Sequence changes in a minibinder against a CarD-like protein

Our target was a CarD-like/TRCF RNAP-interacting domain-containing protein from Bacillota.

Target sequence: MNKPSKSKEEKKDAPQFPTYKGKPLVRCGDVIYYGSMRDKYVIKLEIKSKKRVLDMDVADKVTIQLMYTDPDIRSRKQIVKSSIKDGLYLAMDIADAWLERALAE

Starting binder: SEEERKREIRIYFREAIFYIKIAKPYAKGKDPEFVKKADRTIKKLKEMRDEILKDPEKIKKFLQ

This is the structural model for those sequences.
């Protein structure tokens, strides 16, 4: 048996996916998904440009997309709304507001 | 105004700091140079922000 029951005993010891404001935040390269695929909607963010601040590159232009999670919806119809913002913090703040509103309705 | 400039300065530093904090867990093992720099850079950004906000001339000149 290769599935030990240790995961039940380690529910807080196992690595947790990063969260933001109580929702999953998953990043792959310059693409960020915010929210749960088990909900009706999810947010997709994409870092479109970066700027140099001290010794590091940080996000500059960031697109936000509110999307349906239903796999049966065709990809170009999955986007409910979209915007572009200056900075990831601002983009995340707006993304959270969009997602909260969409999930409450 | 000076209060408007302070708000812009706080936003600029908040954006940079937030990006670094959120990126750090995902850069682990993929960009070790970014991970090494992350905590040092956040500290420098906070110090720089605080230094600028104390000085009306630096506030006025920021991003000009």
């Amino acid at each position: 048996m290769n599935k030990p029951s240790k995961s039940k005993e380690e529910k807080k010891d196992a690595p947790q996916f990063p969260t933001y404001k109580g929702k999953p935040l998953v990043r792959c390269g310059d693409v960020i998904y915010y929210g749960s695929m088990r909900d009706k909607y999810v947010i997709k963010l994409e870092i479109k440009s970066k700027k140099r601040v001290l010794d590091m590159d940080v996000a500059d232009k960031v697109t936000i997309q509110l999307m349906y999670t239903d796999p049966d919806i065709r990809s170009r119809k999955q986007i409910v709304k979209s915007s572009i913002k200056d900075g990831l913090y601002l983009a995340m703040d707006i993304a959270d507001a969009w997602l909260e509103r969409a999930l409450a309705e | 105004s000076e209060e408007e400039r302070k708000r812009e300065i706080r936003i600029y530093f908040r954006e940079a700091i937030f990006y670094i904090k959120i990126a750090k867990p995902y850069a682990k093992g993929k960009d070790p140079e970014f991970v090494k720099k992350a905590d040092r850079t956040i500290k420098k950004l906070k110090e720089m922000r605080d230094e600028i906000l104390k000085d009306p001339e630096k506030i006025k000149k920021f991003l000009q």

All the structures and binding effects described here were predicted by computer, and none was measured.

We began with K37Y, in the binder's second helix. Lys37 lay against target Asp55 and Met56, hydrogen-bonded to the Asp55 backbone, and sat near the like-charged Arg52. Predicted affinity was lower. The tyrosine could not be placed reliably, but losing that bond may have outweighed any relief from repulsion.

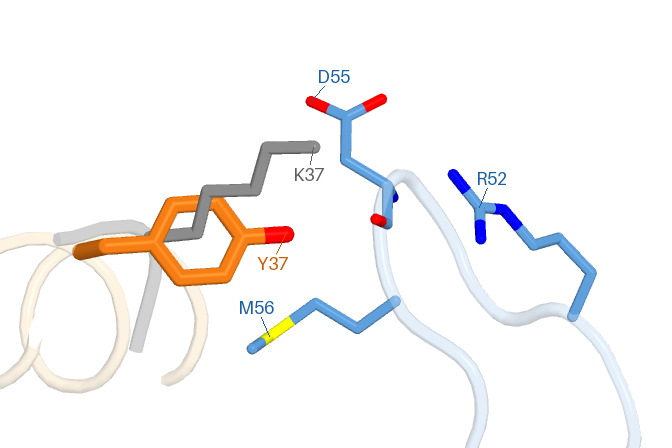
K37Y overlaid on the parent's pose near target Arg52, Asp55 and Met56, with the old side chain gray, the new one orange and target residues blue. Each close-up shows one of several predicted models, with close polar atoms joined by dashes; a bond that most other predictions lack is treated as absent in the text.

Round two moved to the first helix with R14Y, where Arg14 rested against target Tyr89. This variant scored below the parent sequence. Its modelled position was uncertain, leaving the cause open.

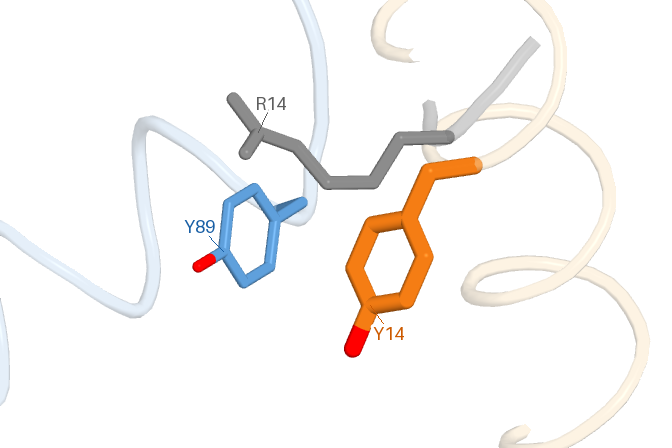
R14Y beside target Tyr89.

R14S then replaced the same arginine, and its contact with target Tyr89, with a small polar residue. The result was a poorer predicted binder. Again there was no dependable structure, though serine may be too short to cover the ring.

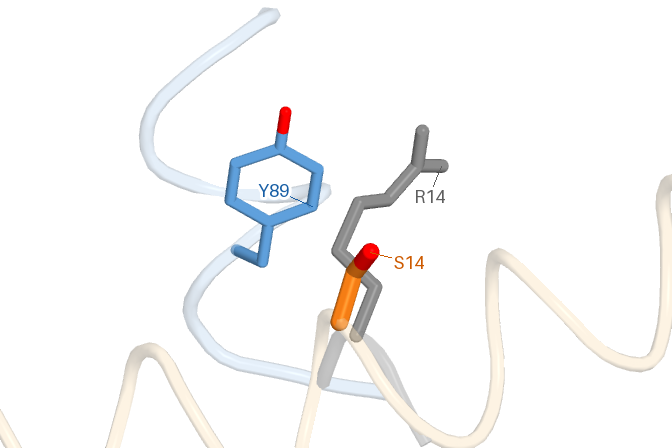
R14S beside target Tyr89.

Next came F18I. The binder's Phe18 nestled among target Tyr20, Leu88, Tyr89 and Met92. Predicted affinity was far lower. The new contacts could not be established, but a smaller, branched side chain plausibly could not fill this hydrophobic pocket.

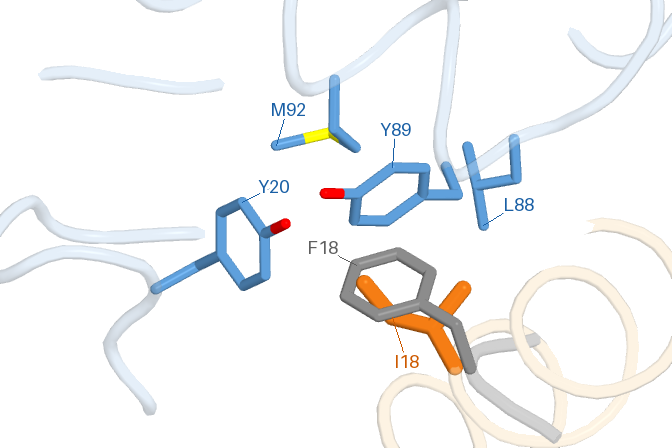
F18I among target Tyr20, Leu88, Tyr89 and Met92.

Round five, R14V, returned to the arginine lying against target Tyr89. Predicted binding was essentially unchanged, and the starting design remained the parent sequence. Valine still touched Tyr89, suggesting that nonpolar contact could suffice here without a positive charge.

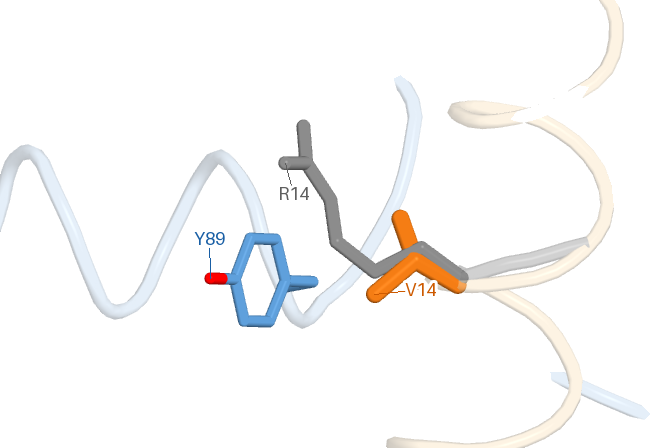
R14V beside target Tyr89.

In round six the change was A23S, at a first-helix alanine that only grazed target Arg27. The modelled interface improved greatly, and this variant became the parent sequence. Ser23 formed a hydrogen bond to Arg27. The likely explanation is that its hydroxyl gave the arginine a partner while adding very little bulk.

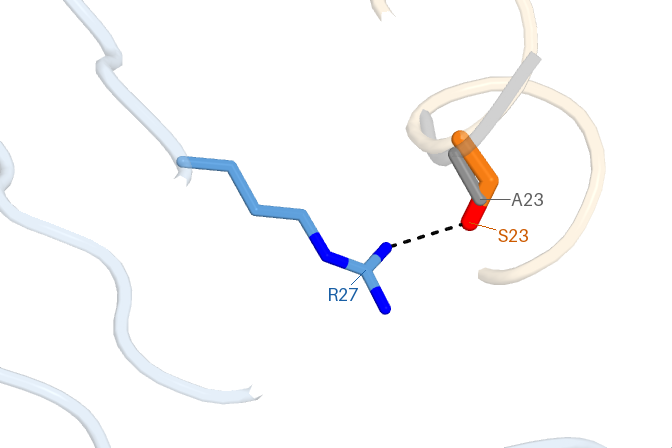
A23S beside target Arg27.

One helical turn along came Y26F. The binder's Tyr26 touched target Pro18 and Arg27 and hydrogen-bonded to the Leu25 backbone. The change was predicted to boost binding and was kept. Phe26 gave up the bond but lay against target Pro18, Leu25, Val26 and Arg27. Without its hydroxyl, the ring perhaps settled more snugly onto this patch.

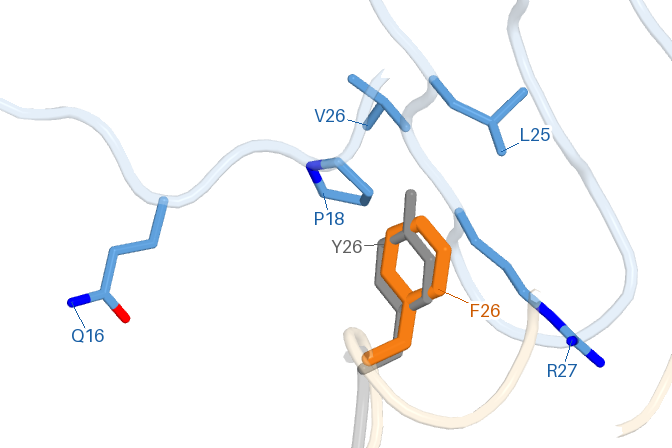
Y26F with target Gln16, Pro18, Leu25, Val26 and Arg27.

Round eight tried E15N. Glu15, in the first helix, contacted target Gly87 and Tyr89 and hydrogen-bonded to the backbone of Leu88, Tyr89 and Leu90, at the start of a target helix. The variant scored below the parent sequence. Asn15 still touched Gly87 and bonded to the backbone of Asp86, Tyr89 and Leu90. Elsewhere, binder Ile11, Arg14 and Ile22 gained contacts while Ala16 and Phe26 lost some, so no single cause stood out.

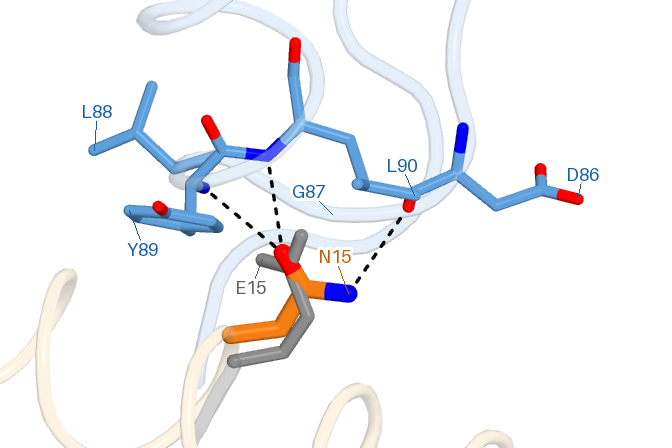
E15N alongside target Asp86 through Leu90.

K44E reversed a charge in the second helix, where Lys44 leaned on target Leu54. Predicted affinity held about level, and the change was not kept. Glu44 hardly reached Leu54, so that contact probably contributed little.

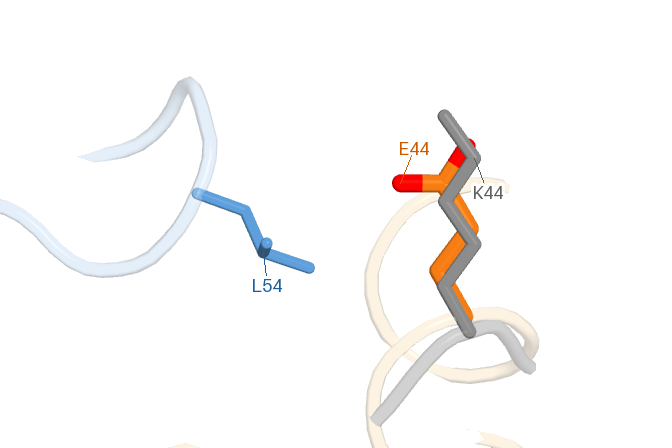
K44E near target Leu54.

With F18T we revisited the phenylalanine surrounded by target Tyr20, Leu88, Tyr89 and Met92. The modelled interface deteriorated sharply. Thr18 retained only Tyr89, while binder Ile22 shifted from target Leu25 to Tyr20 and Leu88. As with isoleucine, a smaller side chain apparently could not stand in for the broad ring.

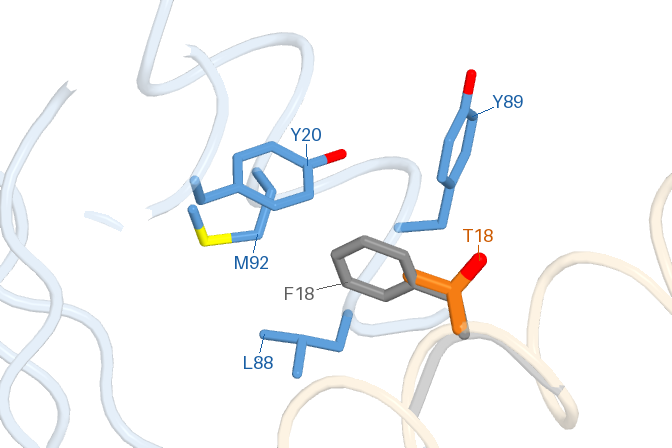
F18T among target Tyr20, Leu88, Tyr89 and Met92.

Round eleven, D39E, lengthened a second-helix aspartate that had no consistent contact with the target. It scored about level with the parent sequence, which stayed in place. Glutamate found no lasting partner either, presumably why it made little difference.

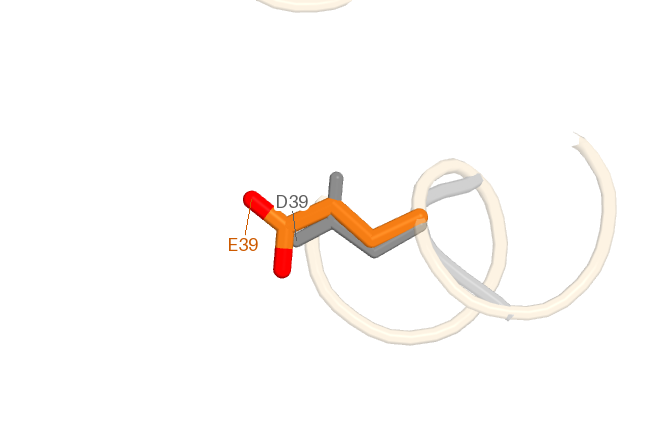
D39E, with no target residue close enough to show.

Round twelve combined E15N and P25M. Binder Glu15 held the target backbone from Leu88 to Leu90, and Pro25 touched target Pro18. The pair made a better predicted binder, and both changes entered the parent sequence. Asn15 now bonded to the backbone of Leu88 as well as Asp86, Tyr89 and Leu90, while Met25 lay against Pro18. Binder Ile11 reached target Leu90, Ile22 traded Leu25 for Leu88, and Tyr12 and Ala16 left target Val53.

Because E15N alone had lowered predicted affinity from the same parent, methionine made the difference in that setting, perhaps because removing a proline relaxed the first helix. P25M was never tried alone, so we cannot say whether asparagine helped or was merely tolerated.

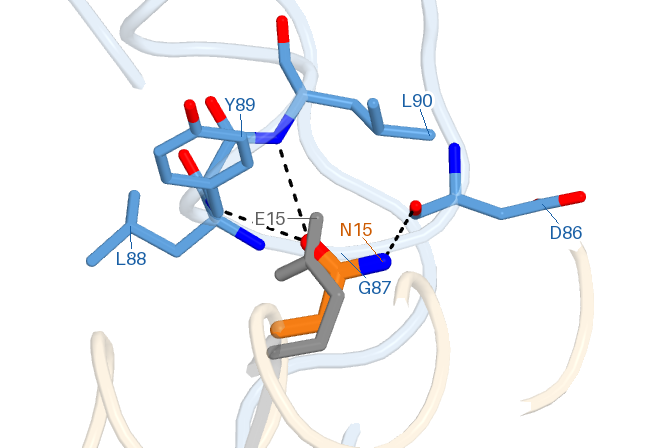
E15N in round twelve, alongside target Asp86 through Leu90.

F26A followed, at the binder ring spanning target Pro18, Leu25, Val26 and Arg27. This was predicted to diminish binding greatly. Ala26 made no sustained contact, although binder Ile22 regained target Leu25. A methyl group was probably far too small to cover the patch.

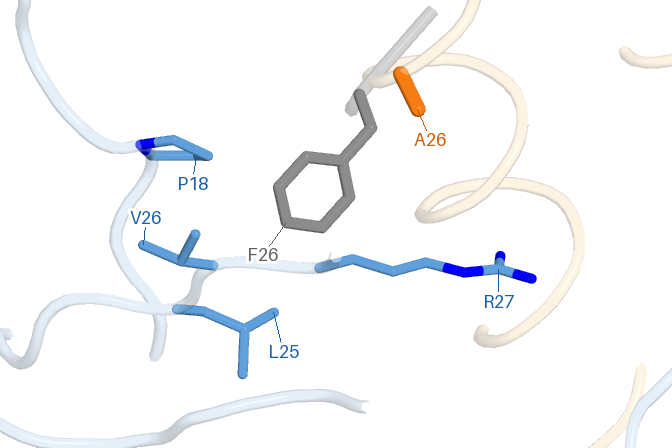
F26A with target Pro18, Leu25, Val26 and Arg27.

Then came I22F, at a first-helix isoleucine touching target Leu88. Predicted affinity was lower. Phe22 reached target Leu25 and Ile32 as well as Leu88, but binder Ile11 lost target Leu90. The larger ring may have nudged the helix out of position.

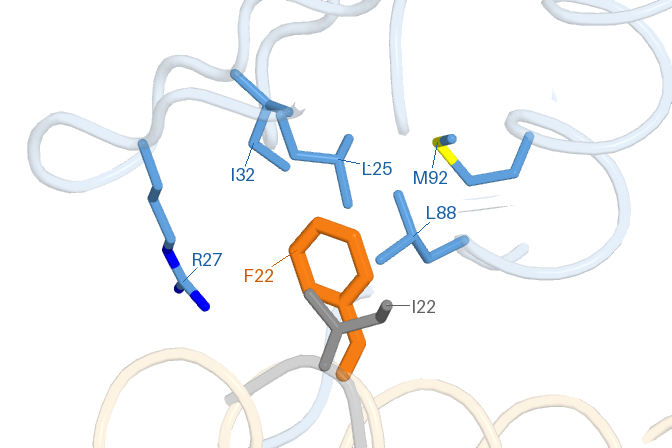
I22F among target Leu25, Arg27, Ile32, Leu88 and Met92.

Round fifteen tried Y19W. The binder's Tyr19 hydrogen-bonded to target Arg27 and sat against Ile47, Val58, Ala59 and Leu88. Tryptophan gave a poorer predicted binder. It kept those hydrophobic neighbours, touched target Arg27 and Lys50, and bonded to the Asp57 backbone, but the hydrogen bond to Arg27 was gone. That bond may have been worth more than the added contacts.

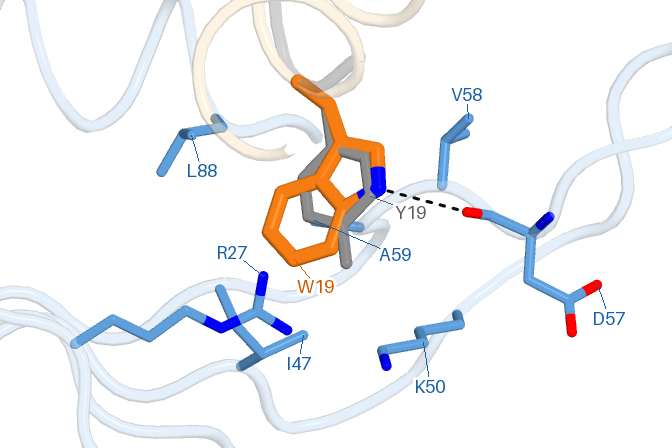
Y19W with target Arg27, Ile47, Lys50, Asp57, Val58, Ala59 and Leu88.

T41Y took us back to the second helix, where Thr41 touched target Leu54 and Met56 and hydrogen-bonded to Asp55. The variant scored far below the parent sequence. Tyr41 lay against Asp55 and Met56 without that bond. Although binder Tyr12 regained target Val53, Phe34 lost Met56 and Lys37 lost its hold on Asp55. The bulky ring probably pushed the helix away from this target loop.

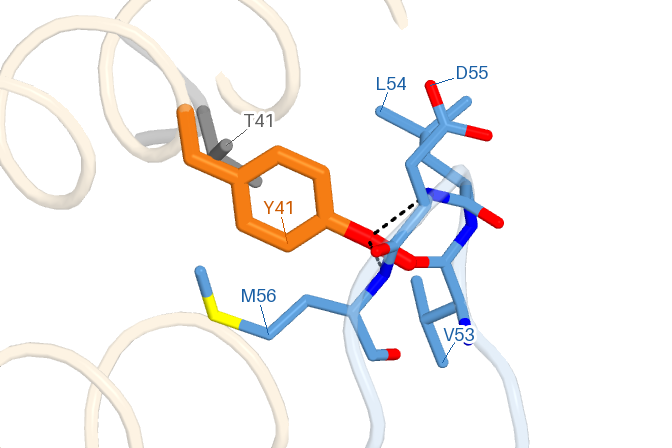
T41Y beside target Val53, Leu54, Asp55 and Met56.

The best design was therefore the one from round twelve, carrying E15N, A23S, P25M and Y26F. Its predicted affinity was far higher than the starting binder's, and its interface was modelled with confidence.

Final binder: SEEERKREIRIYFRNAIFYIKISKMFAKGKDPEFVKKADRTIKKLKEMRDEILKDPEKIKKFLQ

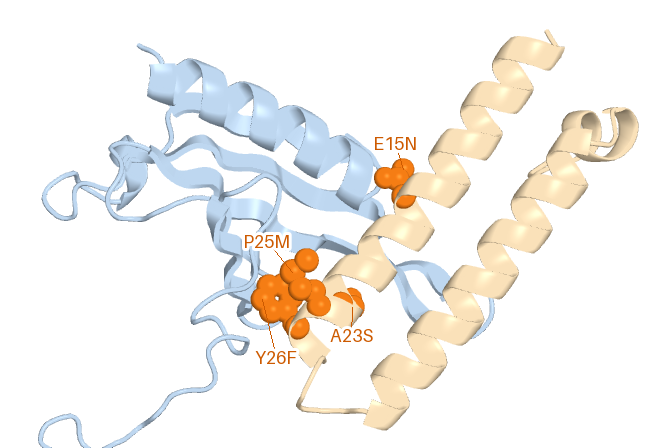
The final complex, with the target pale blue, the binder pale orange and the changed side chains as orange spheres.

So what does this target want? The predictions favored a first helix carrying three aromatic residues: Phe18 in the pocket of target Tyr20, Leu88, Tyr89 and Met92, Tyr19 bonding to target Arg27, and Phe26 covering the patch by target Pro18. They also favored a small hydroxyl at binder position 23 as another partner for Arg27, and Asn15 against the target backbone when accompanied by Met25. On the second helix, they preferred Lys37 and the compact Thr41 beside target Asp55 and Met56.

The predictions argued against shrinking binder positions 18 or 26, enlarging Tyr19 to tryptophan, putting serine at 14, or introducing the aromatic rings tried at 14, 22, 37 and 41. Valine at 14 and glutamate at 39 or 44 were tolerated. Touching more of the target did not by itself raise predicted affinity; a close fit and well-placed hydrogen bonds seemed to matter more.